Biochemist: A tyrosine sits at the end of a helix in this site, with arginines nearby and a proline-containing loop just beyond. The target is a thioredoxin family protein from Winogradskyella, possibly a single domain of it, and the binder is a 65-residue helical minibinder.

Target: MKKYILIAFLSFFTVDSYAQDIKWEKDYPKALRLAEQSNALLLIYFTDGSQPSIEKNIELNILKSKNFKNTIKKSIIILHIDESLDSRNKDYNRRVLSAYNPYKKFPSVRAILPKSRKATSLLTKFDDKDVENFISELNSLKK

Starting binder: MSDEERERIRKLKDELLARLFAVAEQRNATNEQFQRAAARVRESDEIRSEEDVERQVRLYRRLVQ

Predicted structure:
């Protein structure tokens, strides 16, 4: 009895660890397809280059942090939409903005379910409480 | 208008924009067709309930058919 309970717990924990690897993408059609195929959320990070130190800090100390990775309970793929860069997918990126960042707040983050398009609120403030509330909303998204 | 009501209406518009984009992708709507619809949602004062959202989704489906 106890032996089987321990084995099941370890197997469960191991699967969750592999599901927490976060892939970063820059191409919306690819990121959407991968999120759909992986049954993952698509987390969209919007930047416009106007605040480069703040943008880098969000990337390194929030989105790539161990705390973020460890508190998210769903598989995610991160799509970085950087409006300061020329992109061959410019028309797609503008549609993504109109759909998920219509008031052009930068930097900002929104997570979506790729099939249903249910989404979190747009994260525009990055204090610890704001990030914590965003993670809670992300973890609560239902298919 | 209160801050709570403003936020509620924003959430309805966010939902509507996401659903319109899904229709646009499914139906291969042009960029211009989608941007016109998105602009109307942003500027509208007529999106105040889920019934309004459902009506707008139905209208857009017929438009990009």
């Amino acid at each position: 009895m106890k032996k089987y309970i321990l084995i099941a717990f370890l197997s469960f924990f191991t699967v969750d660890s592999y599901a927490q690897d976060i892939k970063w993408e820059k191409d919306y059609p690819k990121a959407l397809r991968l999120a759909e195929q992986s049954n993952a959320l698509l987390l969209i990070y919007f930047t416009d280059g106007s605040q480069p130190s703040i943008e880098k800090n969000i990337e390194l100390n929030i989105l790539k942090s161990k705390n973020f990775k460890n508190t998210i309970k769903k598989s995610i793929i991160i799509l970085h939409i950087d409006e300061s860069l020329d992109s061959r997918n410019k028309d797609y990126n503008r549609r993504v903005l109109s759909a998920y960042n219509p008031y052009k707040k930068f930097p900002s983050v929104r997570a979506i379910l790729p099939k249903s398009r249910k989404a979190t609120s747009l994260l525009t403030k990055f204090d610890d409480k704001d990030v914590e509330n965003f993670i809670s909303e992300l973890n609560s998204l239902k298919k | 208008m209160s801050d709570e009501e403003r936020e509620r209406i924003r959430k309805l518009k966010d939902e509507l924009l996401a659903r319109l984009f899904a229709v646009a992708e499914q139906r291969n709507a042009t960029n211009e067709q989608f941007q016109r619809a998105a602009a109307r949602v942003r500027e509208s004062d007529e999106i105040r309930s889920e019934e309004d959202v459902e009506r707008q989704v139905r209208l857009y489906r017929r438009l990009v058919q």

Structural biologist: That tyrosine is the target's Y100, and the binder's first two helices lie against the surface around it. All the structures and binding effects here are computed, not measured.

Biochemist: The first candidate is F21I. In binder helix 1, F21 rests against the target's Y28, R95, V96, A99 and Y100. What happens?

Structural biologist: It is predicted to impair binding severely. No reliable bound arrangement emerges, perhaps because isoleucine cannot span the patch the ring covers.

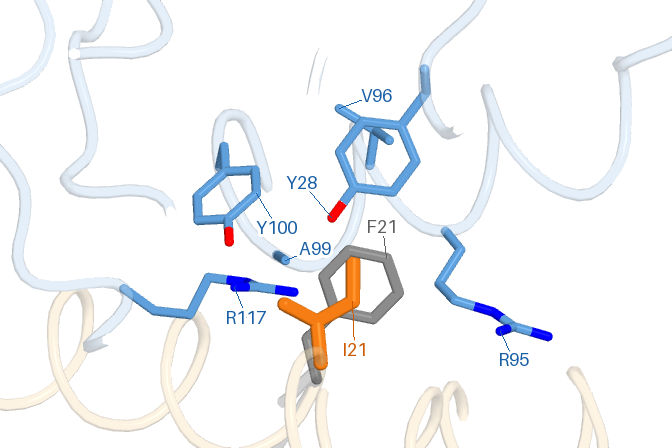
F21I near target Y28, R95 and Y100, with the old side chain gray, the new one orange and target residues blue. Dashes in these pictures mark polar contacts in a single prediction; the text follows the consensus of the predictions, so the two can differ.

Biochemist: What about L17A+F34L? L17 in helix 1 touches target A99 and P102, and F34 in helix 2 touches R95 and A99.

Structural biologist: The modelled interface deteriorates sharply, leaving the binder's placement uncertain. Both changes remove nonpolar bulk around A99, but this candidate cannot separate their effects.

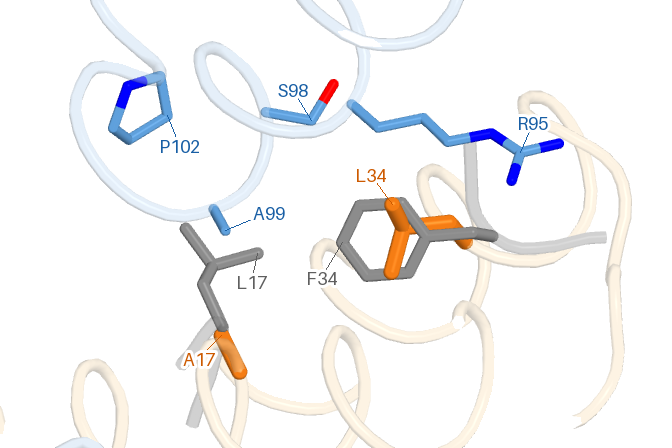
L17A+F34L beside target R95, A99 and P102.

Biochemist: D14, in helix 1, forms a salt bridge with target R110. How does D14F fare?

Structural biologist: It is far less likely to bind, by the model. The ring reaches P102, Y103 and R110, but that contact apparently cannot replace the charge pair.

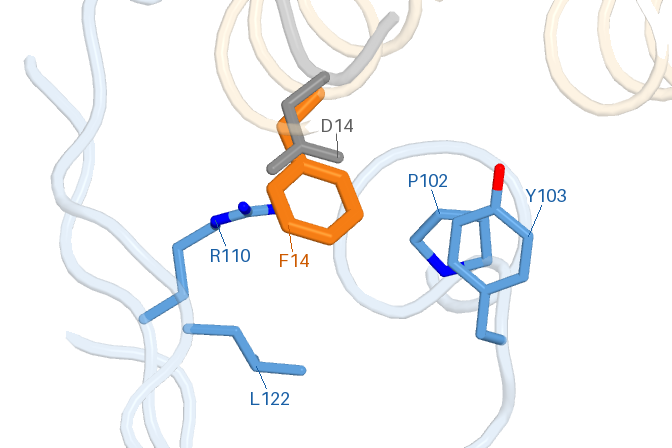
D14F with target P102, Y103 and R110.

Biochemist: And E25L? This helix 1 glutamate lies against target Y28, hydrogen-bonds to it and pairs with R117.

Structural biologist: Predicted binding suffers badly, and there is no dependable docked position. Leucine can form neither polar interaction, which is the likely cause.

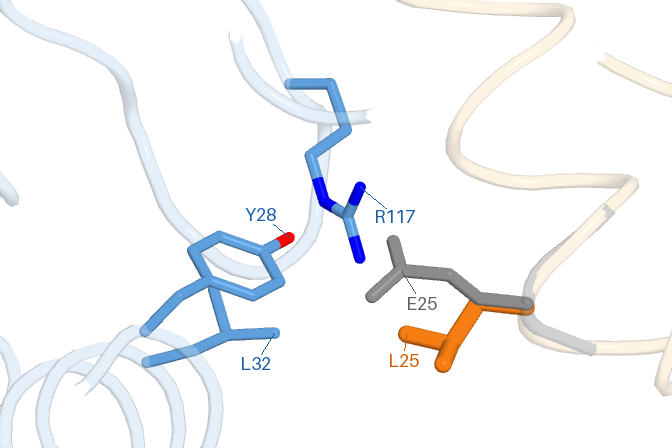
E25L, overlaid on the earlier design's pose, near target Y28 and R117.

Biochemist: Take K11E+A18M, both in helix 1. K11 only grazes target S121, while A18 sits against Y100.

Structural biologist: The pair is predicted to impair binding greatly. E11 has no consistent partner, and M18 reaches Y100, R110 and A119. Binder L17 loses A99 and binder R42 loses P102, suggesting a shifted fit that could stem from either change.

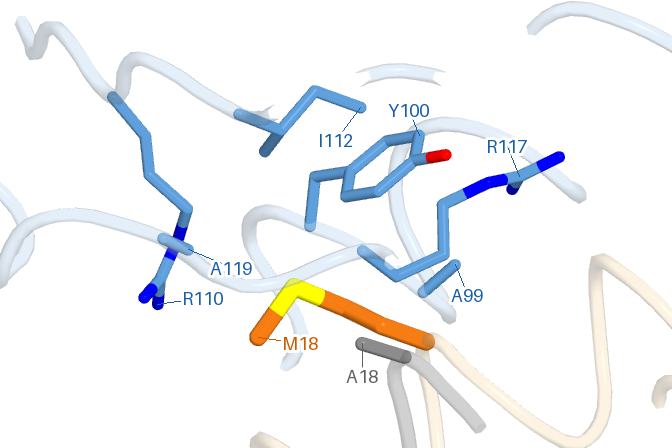
A18M among target Y100, R110 and A119.

Biochemist: What if that alanine beside Y100 changes alone, as A18F?

Structural biologist: The modelled interface deteriorates. F18 touches A99, Y100, R110 and A119, so added contact is not enough; the ring may be too bulky here.

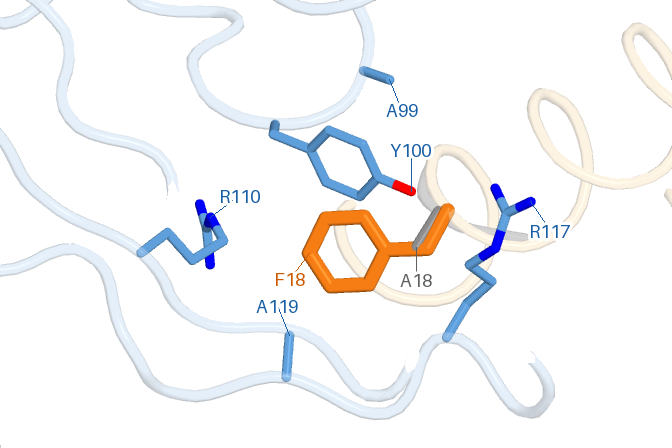
A18F among target A99, Y100, R110 and A119.

Biochemist: In helix 2, Q35 hydrogen-bonds to target S98. What does Q35A do?

Structural biologist: By the model, it makes binding much less likely, with no trustworthy placement on the target. Alanine cannot supply that bond, which may help position helix 2.

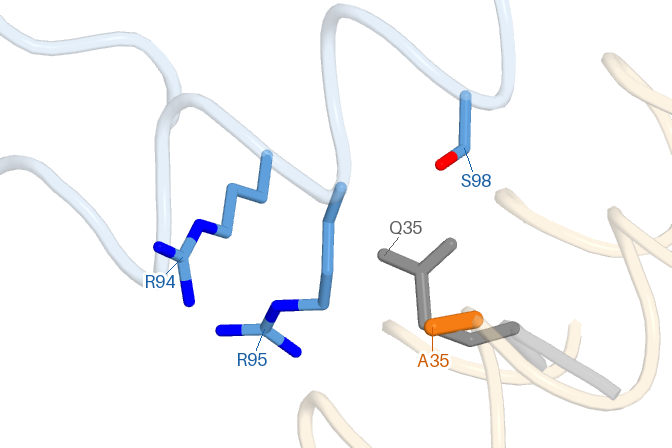
Q35A near target R94, R95 and S98.

Biochemist: R10, in helix 1, just brushes target Y103. How about R10F?

Structural biologist: That is predicted to impair binding heavily. F10 also just brushes Y103, so the contacts don't explain the result.

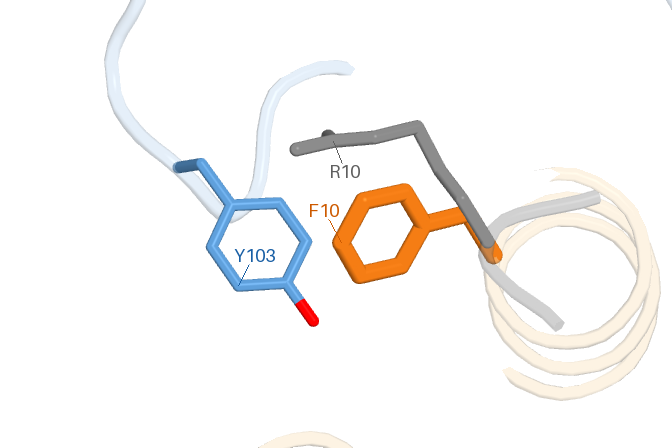
R10F beside target Y103.

Biochemist: Consider F21N+A22K. F21 covers the patch from Y28 to Y100, and its neighbor A22 touches target R117.

Structural biologist: This candidate is less likely to bind, by the model. N21 hydrogen-bonds to Y28 and R95 and touches A99, but leaves V96 and Y100. K22 keeps R117 and bonds to the target's K115 backbone. Binder F34 gains S98, while binder N31 loses R95. The new polar bonds may only partly offset the missing ring, though neither change is isolated.

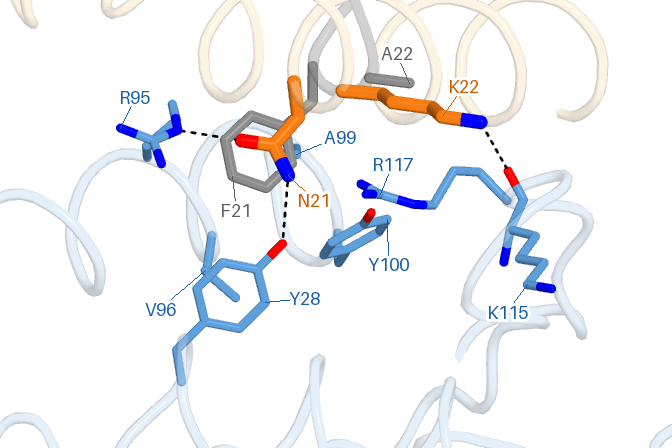
F21N+A22K with target Y28, R95, K115 and R117.

Biochemist: What does L17A do on its own, at the contact with A99 and P102?

Structural biologist: The modelled interface deteriorates drastically, and the binder finds no convincing position. A methyl group probably cannot reach across this patch. The earlier pair's large loss therefore tells us little about F34L.

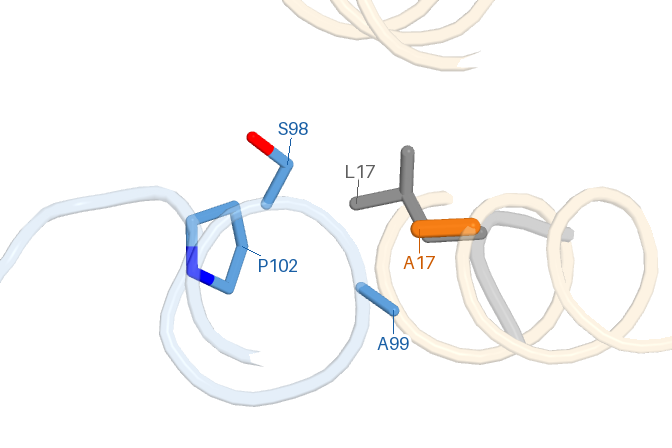
L17A, overlaid on the earlier design's pose, near target A99 and P102.

Biochemist: And L17F, replacing the same leucine?

Structural biologist: It is predicted to improve binding and becomes the best design so far. F17 keeps A99 and P102 and adds Y103, while binder F34 picks up S98. A ring plausibly covers the proline and tyrosine of this loop better than leucine does.

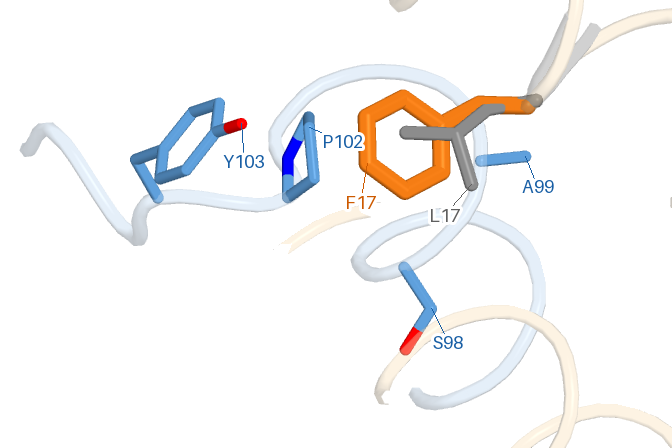
L17F against target A99, P102 and Y103.

Biochemist: With F17 carried forward, what about N31E? N31, in helix 2, leans on target R95.

Structural biologist: Binding becomes less likely, by the model. E31 forms a salt bridge with R95, so the listed contact doesn't account for the loss. The target's acidic D91 is nearby and might offset the attraction.

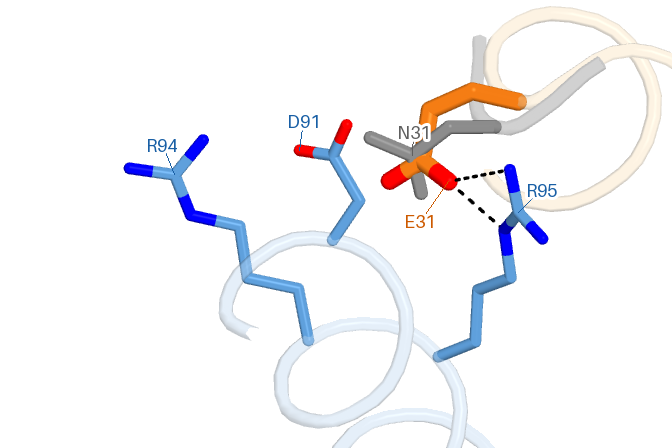
N31E near target D91, R94 and R95.

Biochemist: Back at the alanine against Y100, how does A18R do?

Structural biologist: The modelled interface deteriorates markedly. R18 touches Y100 and A119 and bonds to the R117 backbone, but its positive charge lies close to target R110, and binder R42 loses P102. Repulsion and bulk may both contribute.

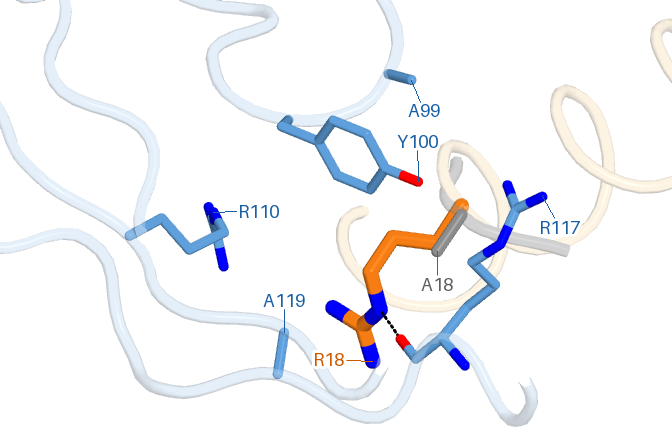
A18R among target Y100, R110, R117 and A119.

Biochemist: And A18I, at that same Y100 contact?

Structural biologist: The modelled interface improves, making L17F+A18I the best design so far. I18 lies against Y100 and R117. Methionine, phenylalanine and arginine all extend toward R110 and A119, whereas compact isoleucine seems to fill the nearer space without crowding them.

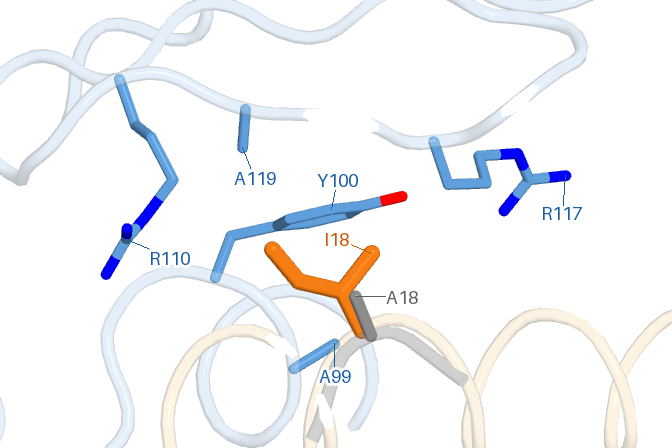
A18I with target Y100, R110 and R117.

Biochemist: On that background comes N31E+Q35E. N31 touches R95, and Q35 now hydrogen-bonds to both S98 and the R94 backbone.

Structural biologist: Together they are predicted to improve binding, and both stay in the best design so far. E31 forms a salt bridge with R94 and rests on R95, though close to acidic D91. E35 touches R94 and bonds to S98 and the R95 backbone. Binder E25 gives up a hydrogen bond to Y92. Two acids plausibly suit this arginine-rich stretch, but Q35E never appears alone and N31E alone scored no gain on the earlier background, so neither can take the credit.

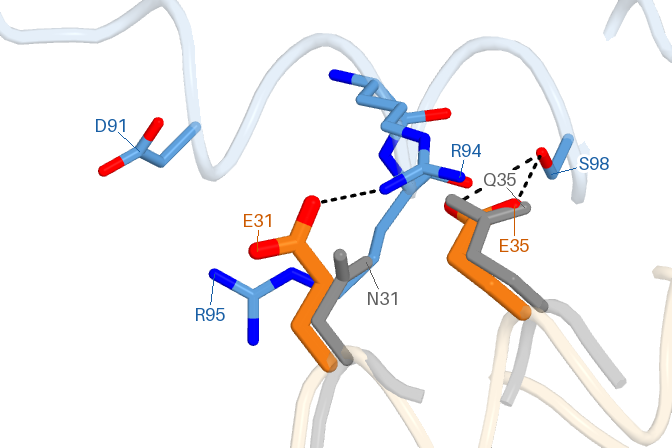
N31E+Q35E along target D91, R94, R95 and S98.

Biochemist: E31 now pairs with R94, touches R95 and sits near D91. What follows from E31I?

Structural biologist: The binder is much less likely to bind, by the model. I31 touches D91 and R95 without a salt bridge; binder E25 loses its bond to Y28, and E35 its bond to the R95 backbone. A nonpolar group seems poorly suited to these charged neighbors.

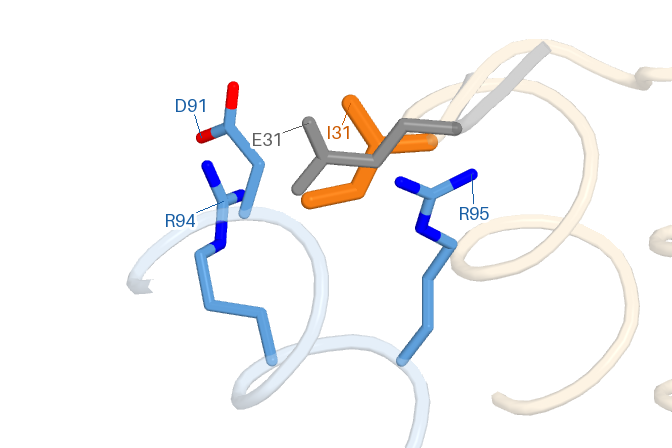
E31I beside target D91, R94 and R95.

Biochemist: Further along helix 2, R42 lies against target P102 and Y103. What about R42M?

Structural biologist: Predicted binding is essentially unchanged, so R42 stays. M42 keeps both contacts, although binder F17 loses Y103. The long aliphatic stretch probably matters more here than the charge.

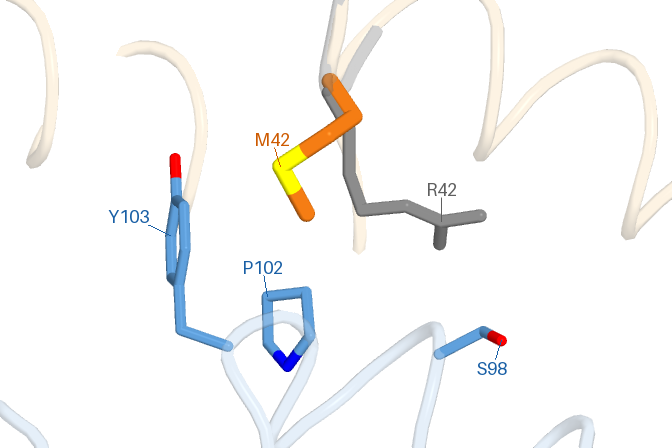
R42M against target P102 and Y103.

Biochemist: E31Q keeps roughly the shape of the glutamate that pairs with R94. How does it compare?

Structural biologist: It is predicted to impair binding, though less than isoleucine. Q31 touches D91 and hydrogen-bonds to R95, and binder E25 regains its bond to Y92. The R94 salt bridge is gone, suggesting that the charge is useful when E35 is present.

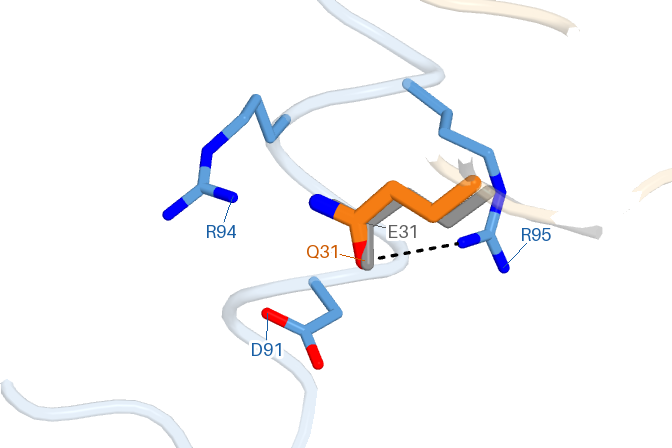
E31Q beside target D91, R94 and R95.

Biochemist: What about F17Y+E31L? F17 covers A99, P102 and Y103, and E31 holds the salt bridge to R94.

Structural biologist: The modelled interface deteriorates steeply, so neither is kept. Y17 retains those contacts and adds a hydrogen bond to Y103. L31 touches D91 and R95 without the salt bridge, and binder E35 loses its R94 contact and R95 backbone bond. The resemblance to E31I points toward leucine, but the tyrosine's effect remains unknown.

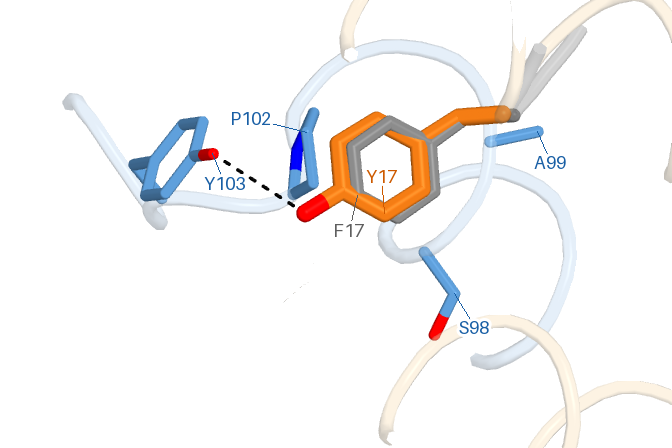
F17Y with target A99, P102 and Y103.

Biochemist: Which design comes out best overall?

Structural biologist: L17F+A18I+N31E+Q35E. It is far more likely to bind than the start, by the model, and its interface is predicted with confidence.

Final binder: MSDEERERIRKLKDELFIRLFAVAEQRNATEEQFERAAARVRESDEIRSEEDVERQVRLYRRLVQ

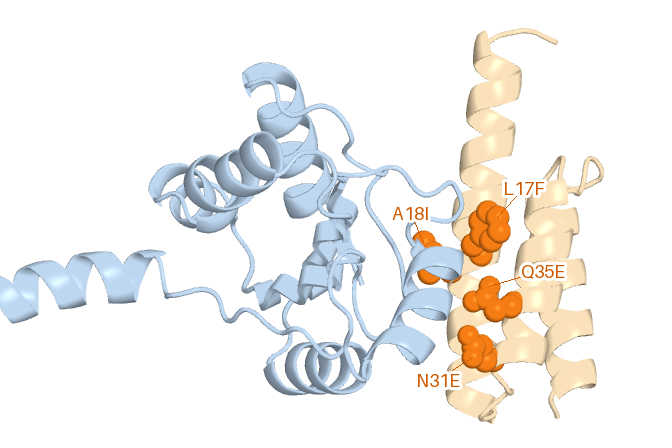
The final complex, with the target pale blue, the binder pale orange and side chains that differ from the start as orange spheres.

Biochemist: So what does this target want from a binder?

Structural biologist: The predictions favor a nonpolar center bordered by acids. On binder helix 1, that means phenylalanine at 21 over the target's Y28, V96, A99 and Y100, phenylalanine at 17 against P102 and Y103, and compact isoleucine at 18 beside Y100. Binder D14 and E25 flank them, pairing with target R110 and R117.

On helix 2, they favor glutamates at 31 and 35 together, facing target R94, R95 and S98. Binder F34 covers R95, S98 and A99, although its own contribution is untested, and position 42 accepts arginine or methionine.

They argue against shrinking 17 or 21, putting long, bulky or positive side chains at 18, and replacing the polar residues at 14, 25, 31 or 35 with nonpolar ones. Even the peripheral R10 is best left without a phenylalanine substitution, and extra contacts alone do not guarantee better predicted binding.